Biochemist: The target is a bacterial HTH-like domain-containing protein.

Target sequence: MTINELGTALGNLYHNAQEGEAVAMIHLFGIKYAKEIKEGRYNKKEIAKAAKMPESYGTEISKGVKLAQYVTVKEKIR

Starting antibody Fv, with heavy (HC) and light (LC) chains each numbered sequentially: VH: QVQLQETGGGLVQPGASMKLSCKASGFTYTVGSMYWVRQRPGQGLEWVAWIYLSNGNTDYNDKVKGRATITRDTSSNTAYLQMSSLTSEDTAVYYCARSDLFESYWGQGTTVTVSS VL: DIVLTQTPLTLPVSPGQRATISCRASQSLDYDDDENLQWYQQKPGQPPKLLVYWGSTLASGVPARFSGSGSGTDFTLTIHPVEPEDFATYFCQQDVQLPFTFGGGTKLEIK

Computed backbone of the complex, before any changes:
């Protein structure tokens, strides 16, 4: 994935979040894309910038990336 | 289970070229990244090359820049390291390696000996 | 290039004792909220094995007697108690920037 594709994925999760869940969606993004971020050597502040979000949200992405060692993201199944 | 196996080592003359192969199983060479690392006899580890598999971006150690090329072939699930203008300083065991976020996977290595 | 300097080069210890290995970086390894320093163990004739990533996080299956600590430019691998299977060479490695670099190694030897 490119940095712009990562930024789009983050932006979609953040801006479509239910009320009170916006930061949780940043953590969800970090969990879901942890391998892409590390293996692609992406800077998390630049991902936030590509999502048109403050660079300081790079820290919230990092919290999600670290959580990926303990949890996985549920997939919706119908 | 992830497994990596290097081939293509052997005895080569100074000034010659080589092409090393790294065949993978348990993952595909379409996502993530991959490295070549070498170890001279009785010495430490030295990174040689990196490839980001999603877009083919590469980078190289300055000692090999301009004479090394890392590539991949997704149809055979194999990565390659080509090097030219070999010298005795290139004599080493060459490992291919991949890092998962939480794990590191290494092949057993292939030995290249550069001597006349 | 980031230079990693390991001390000591050789560390004789007896089983049951504490071993402490140091890695000093030529510049900070703190980047993007991570400590970008790994520790590897290598036994003769084998590839390296990851022990620690992010400075202090144990890799899967690594015994709790191993611990990593430090930040910035100064990092430590501690083995306590040393077991007979721990006699090997240990390398630190940074992934802050390309080219990735390794320390020169510390050989842990039986005293």
């Amino acid at each position: 994935m490119t940095i712009n594709e990562l930024g789009t994925a983050l932006g979609n999760l953040y801006h479509n979040a239910q009320e009170g869940e916006a930061v949780a969606m940043i953590h969800l993004f970090g969990i879901k894309y942890a391998k892409e971020i590390k293996e692609g050597r992406y800077n998390k502040k630049e991902i936030a910038k590509a999502a048109k979000m403050p660079e300081s949200y790079g820290t919230e992405i990092s919290k999600g990336v670290k959580l990926a060692q303990y949890v996985t993201v549920k997939e919706k199944i119908r | 289970q992830v497994q990596l196996q290097e081939t293509g080592g052997g005895l080569v003359q100074p000034g010659a070229s080589m092409k090393l192969s790294c065949k993978a199983s348990g993952f595909t060479y379409t996502v993530g990244s991959m490295y070549w690392v070498r170890q001279r006899p009785g010495q430490g580890l030295e990174w040689v090359a990196w490839i980001y598999l999603s877009n083919g971006n590469t980078d190289y150690n300055d000692k090999v820049k301009g004479r090394a090329t890392i590539t991949r072939d997704t149809s055979s699930n194999t990565a390659y390291l080509q090097m030219s203008s070999l010298t005795s300083e290139d004599t080493a065991v060459y490992y291919c390696a991949r890092s998962d976020l939480f794990e590191s996977y290494w092949g057993q290595g292939t030995t290249v000996t550069v001597s006349s | 290039d980031i230079v990693l300097t390991q001390t000591p080069l050789t560390l004789p210890v007896s089983p049951g004792q504490r071993a402490t290995i140091s890695c000093r970086a030529s510049q900070s390894l703190d980047y993007d909220d991570d400590e970008n320093l790994q520790w590897y163990q290598q036994k003769p004739g084998q590839p390296p094995k990851l022990l620690v990533y992010w400075g202090s996080t144990l890799a899967s299956g690594v015994p709790a007697r191993f611990s990593g600590s430090g930040s910035g430019t100064d990092f430590t691998l501690t083995i306590h108690p040393v077991e007979p299977e721990d006699f090997a060479t240990y390398f630190c490695q940074q992934d802050v920037q390309l080219p990735f670099t390794f320390g020169g190694g510390t050989k842990l030897e039986i005293k």

Structural biologist: Every structure and effect on binding here comes from computation, not measurement.

Biochemist: What does HC Y52T + HC R98K do?

Structural biologist: HC Tyr52 rests against target Glu39, Gly40 and Tyr42, and HC Arg98 forms a salt bridge with Glu39. The variant ranks worse, so the starting design remains our template. No reliable pose emerges, which leaves lost aromatic packing only a possible explanation.

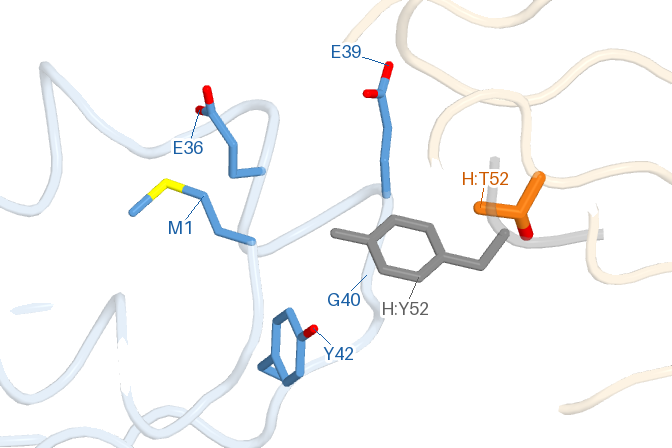
HC Y52T near target Glu39, Gly40 and Tyr42, with the old side chain gray, the new orange and target residues blue. Only one of the repeated predictions is pictured each time, with dashes for its possible hydrogen bonds; the discussion ignores those that don't recur across predictions.

Biochemist: And HC V31I + LC D32N?

Structural biologist: HC Val31 grazes target Glu36 and Glu39, while LC Asp32 lies against target Asn43 and Lys44, hydrogen-bonding and pairing charges with the latter. The predicted effect is positive, and this becomes the template. Ile31 packs against Glu36, and Asn32 trades the salt bridge for a hydrogen bond to the target's Tyr42 backbone. Glu39 loses HC Arg98 but gains bonds from HC Ser33 and Ser99. Either change could be responsible.

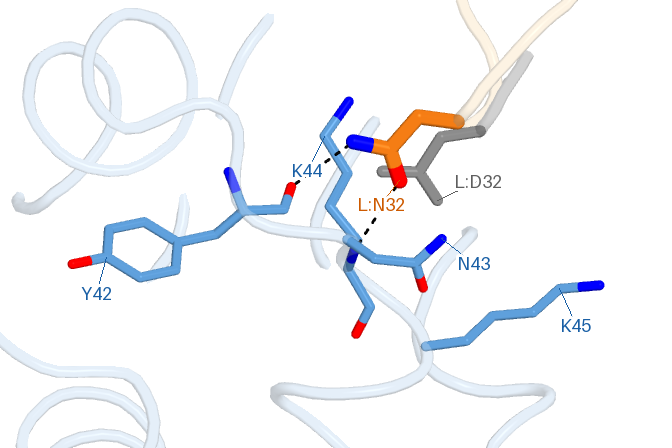
LC D32N beside target Tyr42, Asn43 and Lys44.

Biochemist: How about HC L101M + LC Y31H?

Structural biologist: HC Leu101 nestles against target Ala34, Lys35 and Lys38, and LC Tyr31 hydrogen-bonds to target Asn43. The pair is predicted to impair binding. Met101 keeps leucine's contacts, but His31 hardly reaches Asn43. LC Asp33 and Tyr53 also lose their bonds to target Thr59 and Gln69, so the cost may be spread across the light chain.

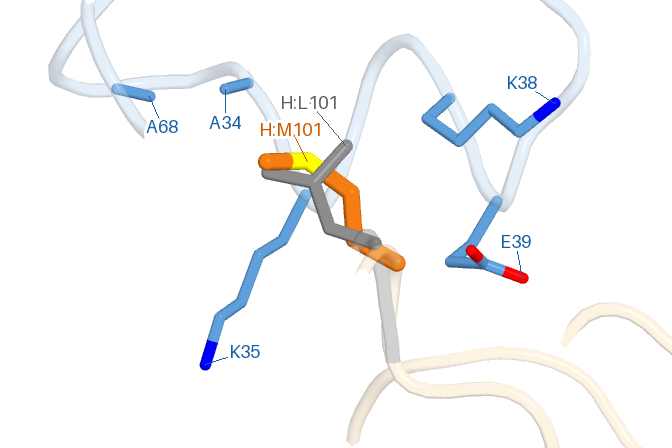
HC L101M with target Ala34, Lys35 and Lys38.

Biochemist: What happens with HC G32D + LC D95E + LC F100I?

Structural biologist: HC Gly32 skims target Glu39. LC Asp95 forms a salt bridge with target Lys38, and its backbone bonds to target Arg41, against which LC Phe100 packs. This is predicted to be severely damaging. There is no dependable pose, though placing an acid near Glu39 or disturbing Arg41's partners could plausibly hurt.

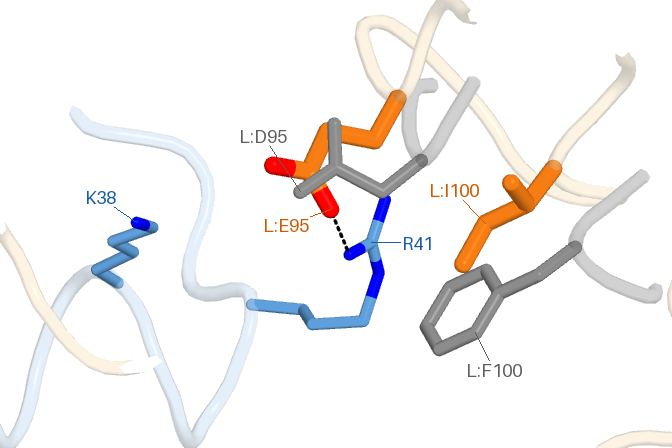
LC D95E + LC F100I with target Lys38 and Arg41.

Biochemist: And HC G32T + LC Y53Q?

Structural biologist: HC Gly32 has only that light contact, while LC Tyr53, a framework residue, hydrogen-bonds to target Gln69. The variant ranks worse. Thr32 bonds to target Glu39, but HC Ser99 stops doing so, and HC Tyr52 loses its bonding to target Glu36. Gln53 only brushes target Lys38, perhaps being too short to reach Gln69.

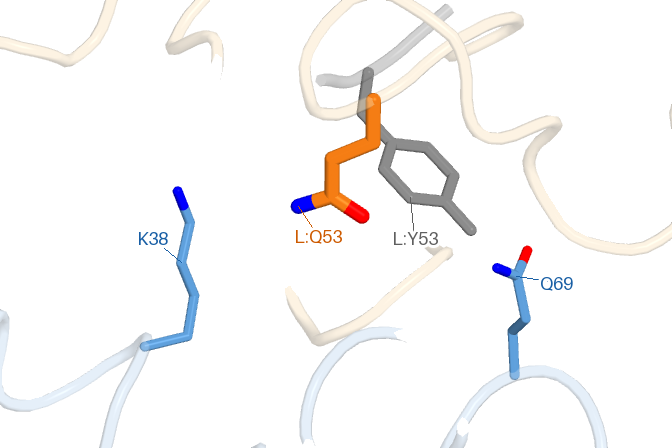
LC Y53Q with target Lys38 and Gln69.

Biochemist: What about HC Y29S + LC L98F?

Structural biologist: HC Tyr29 has no lasting target contact, and LC Leu98 just reaches target Arg41. The pair is predicted to be beneficial and is carried forward. Phe98 packs against Arg41, Ser29 grazes target Lys35, and LC Trp54 gains packing with target Lys38. Aromatic rings suit arginine's flat, charged group, a likely contribution, though Phe98 is not tested alone.

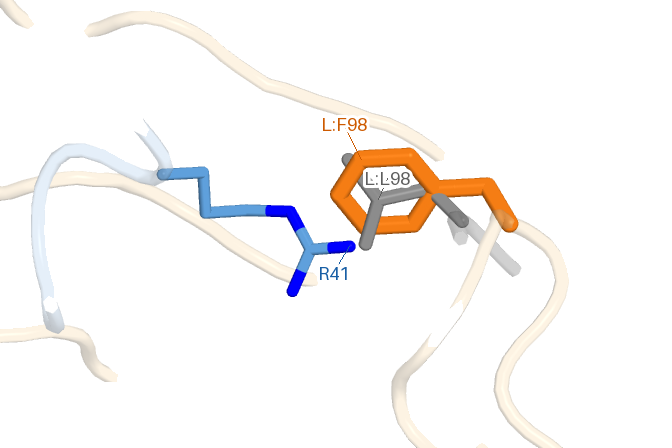
LC L98F beside target Arg41.

Biochemist: How does HC F102M + LC N32Y fare?

Structural biologist: HC Phe102 covers target Ala68 and Gln69, and LC Asn32 bonds to the target backbone at Tyr42 and Lys44. The predicted effect is strongly negative, with no trustworthy pose. Tyrosine may be too bulky so near the backbone, or methionine may replace the ring poorly.

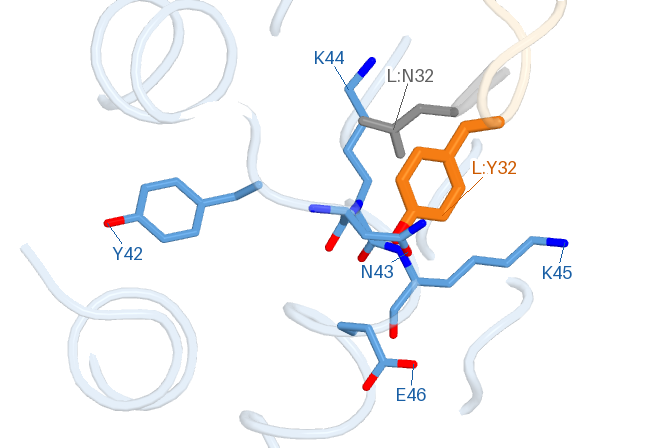
LC N32Y laid onto the template's pose, near target Tyr42, Asn43 and Lys44.

Biochemist: And HC D100E + LC N32D?

Structural biologist: HC Asp100 pairs with target Lys35, and LC Asn32 makes those backbone bonds. This is predicted to be neutral, so the template stays. Glu100 keeps the salt bridge, while Asp32 regains one with target Lys44 and gives up the Tyr42 bond. Aspartate and asparagine, similar in shape, both seem to fit.

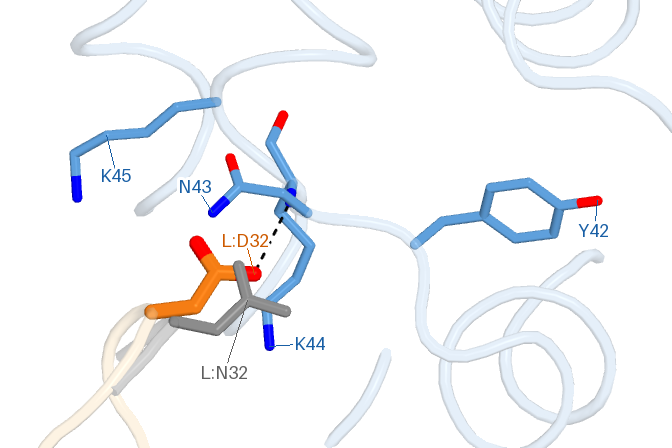
LC N32D with target Tyr42, Asn43 and Lys44.

Biochemist: What of HC W50Q + LC V96I + LC F100V?

Structural biologist: All meet target Arg41: HC Trp50 and LC Phe100 by packing, LC Val96 through its backbone. The variant ranks far worse. Its pose is too uncertain to read, but stripping aromatic rings from around the arginine is a reasonable suspect.

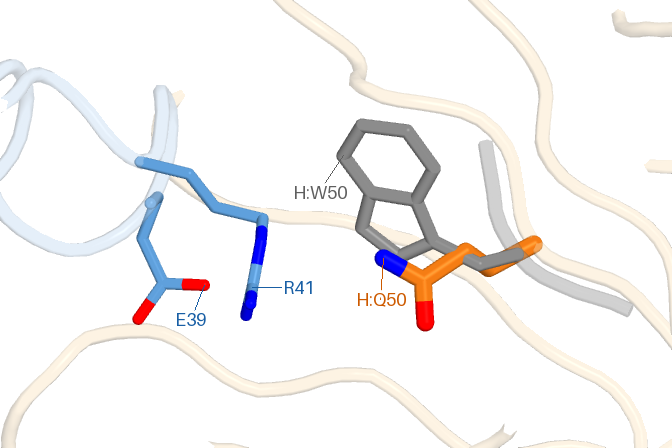
HC W50Q laid onto the template's pose, near target Glu39 and Arg41.

Biochemist: And LC D95Y + LC F98W?

Structural biologist: LC Asp95 engages target Lys38 and Arg41, and LC Phe98 leans on Arg41. The changes are predicted to be highly deleterious. Tyr95 makes no stable contact, Trp98 scarcely meets Arg41, and LC Trp54 comes away from Lys38. The lost charge and the added bulk may both matter.

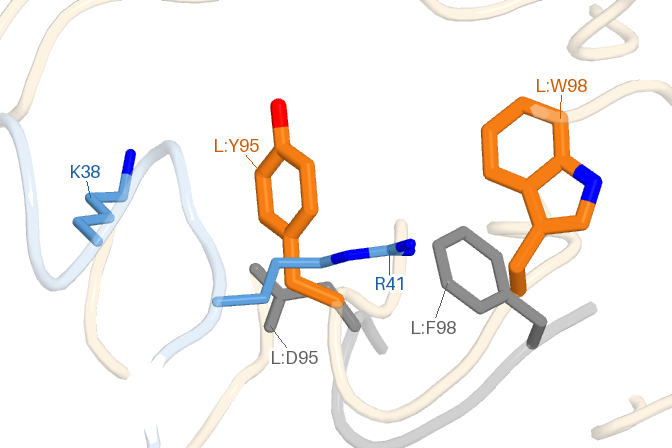
LC D95Y + LC F98W with target Lys38 and Arg41.

Biochemist: What does HC Y52R + HC S99N do?

Structural biologist: HC Tyr52 lies over target Glu39 and Gly40, and HC Ser99 hydrogen-bonds to Glu39. This is predicted to impair binding greatly. Arg52 makes only glancing contact, Asn99 loses Glu39, and HC Trp50 leaves target Arg41. A complementary charge apparently cannot replace the fit of the ring and the small hydroxyl.

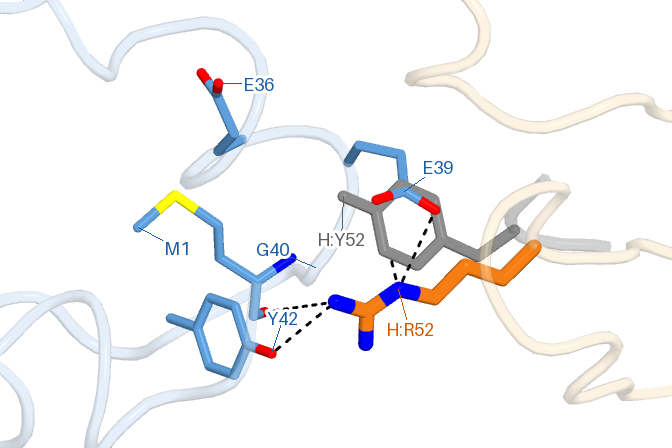
HC Y52R near target Glu39, Gly40 and Tyr42.

Biochemist: How about HC S104E + LC V96A?

Structural biologist: HC Ser104 has no persistent contact, and the LC Val96 backbone bonds to target Arg41. The variant ranks better and becomes the template. Glu104 still finds no partner, Ala96 only grazes Arg41, and LC Tyr31 loses its bond to target Asn43. The contacts do not explain the gain.

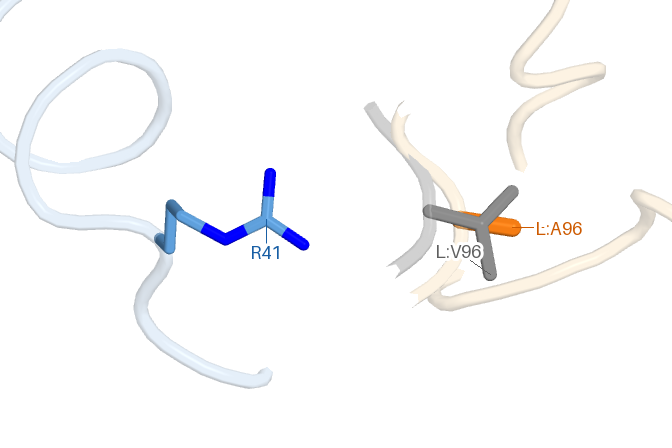
LC V96A beside target Arg41.

Biochemist: And HC G32A + HC D100E + LC G55A?

Structural biologist: HC Gly32 skims target Glu39, HC Asp100 now only brushes target Lys35 and Glu39, and LC Gly55 has no regular partner. The combination is predicted to be advantageous and is kept. Contacts are unchanged. Replacing glycines might stiffen the loops, but that is conjecture.

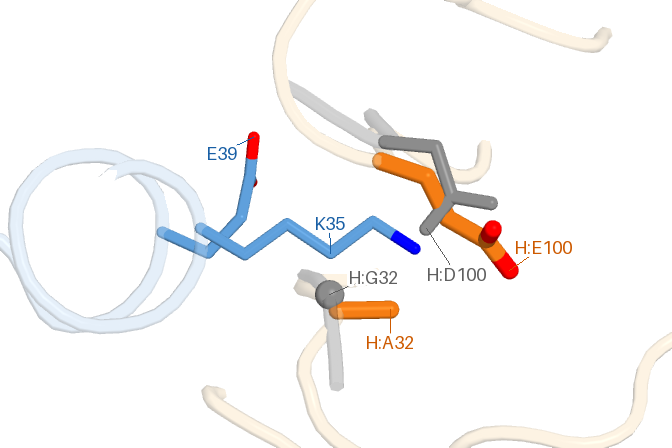
HC D100E + HC G32A with target Lys35 and Glu39.

Biochemist: What about HC E103D + LC D30F + LC T57N?

Structural biologist: Of these, only LC Thr57 reaches the target, lightly, at Gln69. The changes are predicted to be tolerated, without gain, and are not kept. Asn57 behaves similarly, and the others stay unengaged. LC Asp33 gains bonds to target Ser62 and Lys66 while LC Trp54 loses packing with target Val65 and Lys66, possibly an even trade.

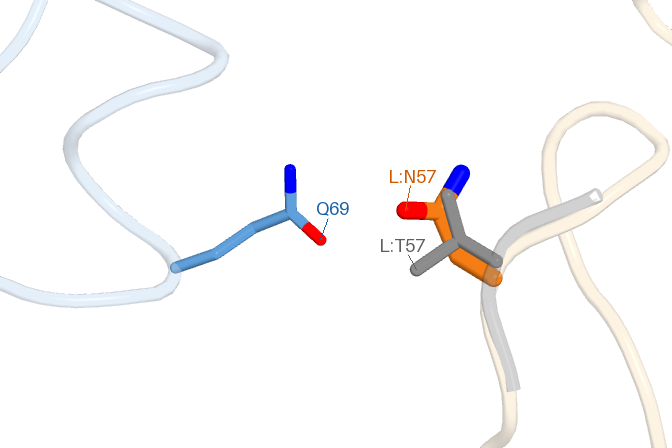
LC T57N beside target Gln69.

Biochemist: And HC F102L + LC Y31E + LC D33E?

Structural biologist: HC Phe102 covers target Ala68 and Gln69, LC Tyr31 grazes target Asn43, and LC Asp33 bonds to target Thr59 and rests on Ser62. The variant ranks about level, leaving the template in place. Leu102 retains Gln69, Glu31 disengages, and Glu33 packs against Thr59. LC Asn32 loses some contacts as LC Asp34 gains a bond to Ser62, suggesting that this loop can resettle.

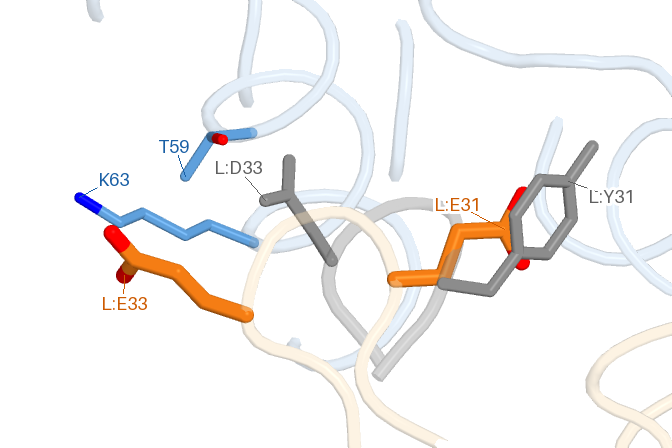
LC D33E + LC Y31E near target Thr59 and Lys63, with the template laid onto the variant's pose.

Biochemist: How does HC S54T + LC T57N fare?

Structural biologist: HC Ser54 and LC Thr57 make faint contact with target Met1 and Gln69, respectively. The pair is predicted to be neutral and is not adopted. Both replacements touch just as lightly, as one might expect of conservative changes at the rim.

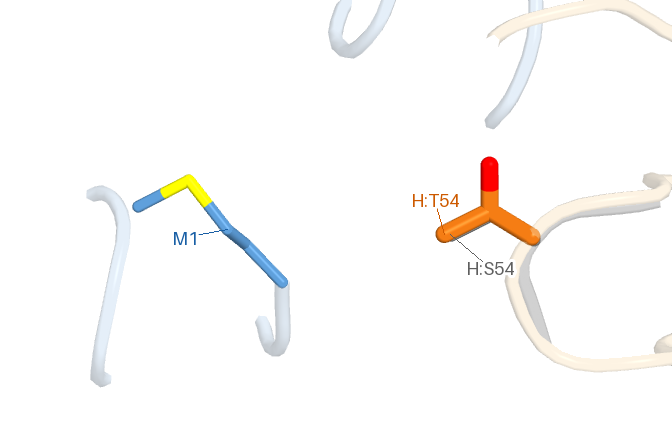
HC S54T beside target Met1.

Biochemist: And HC M34Y + HC E103D?

Structural biologist: Neither HC Met34 nor HC Glu103 keeps contact with the target. The predicted effect is negligible, and the template stands. The new residues also stay clear, which probably explains it, although HC Ser29 and LC Asp33 gain bonds to target Lys35 and Ser62.

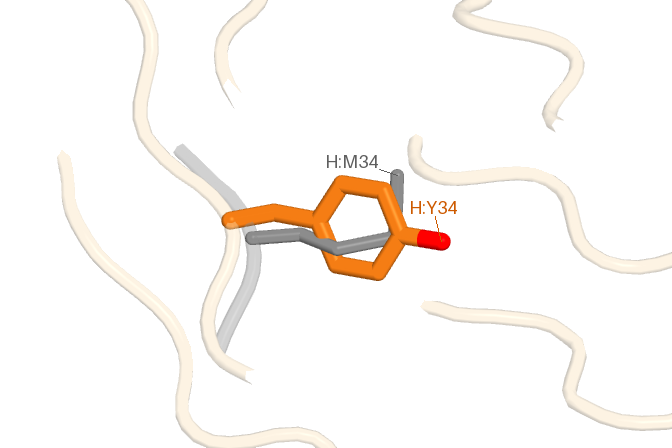
HC M34Y, with no target residue close enough to draw.

Biochemist: What happens with HC A32G + HC S99R + HC L101V?

Structural biologist: HC Ala32 skims target Glu39, HC Ser99 bonds to it, and HC Leu101 sits against target Ala34, Lys35 and Lys38. This is predicted to be deleterious. Gly32 still skims Glu39, Arg99 packs there without the hydrogen bond, and the shorter Val101 loses Ala34 and a backbone bond to Lys38. Those losses may outweigh bonds gained by the light chain, and restoring glycine could also contribute.

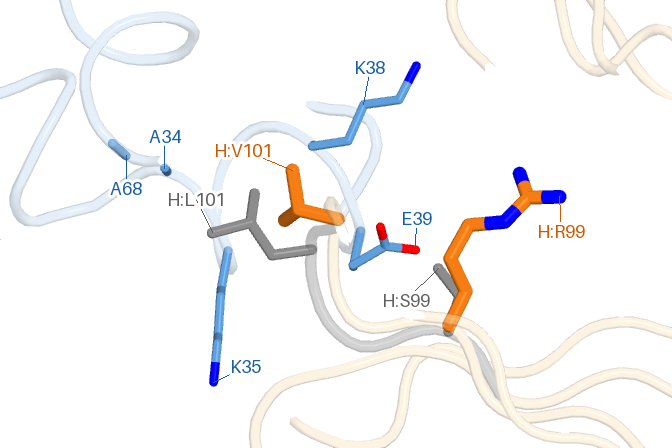
HC L101V + HC S99R with target Ala34, Lys35, Lys38 and Glu39.

Biochemist: Which design ranks best overall?

Structural biologist: The one carrying HC Y29S + HC V31I + HC G32A + HC D100E + HC S104E + LC D32N + LC G55A + LC V96A + LC L98F. It ranks far better than the start, with a confidently predicted interface.

Its sequence: VH: QVQLQETGGGLVQPGASMKLSCKASGFTSTIASMYWVRQRPGQGLEWVAWIYLSNGNTDYNDKVKGRATITRDTSSNTAYLQMSSLTSEDTAVYYCARSELFEEYWGQGTTVTVSS VL: DIVLTQTPLTLPVSPGQRATISCRASQSLDYNDDENLQWYQQKPGQPPKLLVYWASTLASGVPARFSGSGSGTDFTLTIHPVEPEDFATYFCQQDAQFPFTFGGGTKLEIK

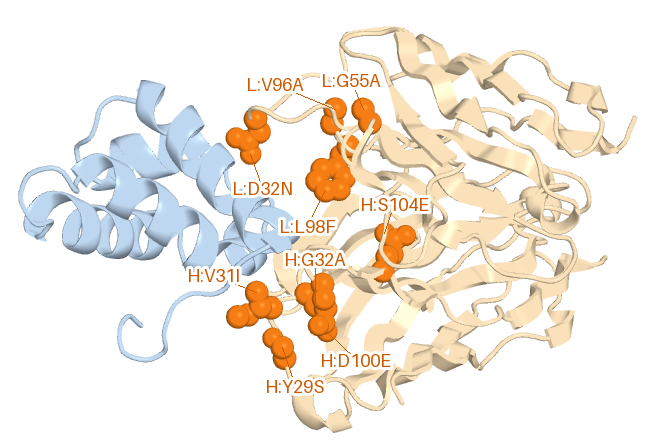
The whole final complex, with the target pale blue, the binder pale orange and side chains that differ from the start as orange spheres.

Biochemist: So what does this target want from a binder?

Structural biologist: Because the changes come in groups, individual preferences are inferences. The predictions favor aromatic rings around target Arg41, from HC Trp50, LC Phe98 and LC Phe100, with LC Asp95 alongside. At target Glu39 they favor small hydroxyls, HC Ser33 and Ser99, and the ring of HC Tyr52. Aliphatic HC Ile31 and Leu101 cover the adjoining helix surface.

Near target Lys44, they favor a compact asparagine or aspartate at LC position 32, while LC Asp34 pairs with target Lys44 and Lys66. LC Tyr53, LC Trp54 and a hydrophobic HC residue 102 meet the target helix from Val65 to Gln69. Rim positions such as HC 54 and LC 57 appear permissive.

The predictions disfavor variants that remove the rings around Arg41, replace HC Tyr52, HC Leu101 or LC Tyr53, or put larger side chains at HC 99, LC 32 or LC 95. Around Glu39, they favor close fit and hydrogen bonding over simply adding positive charge.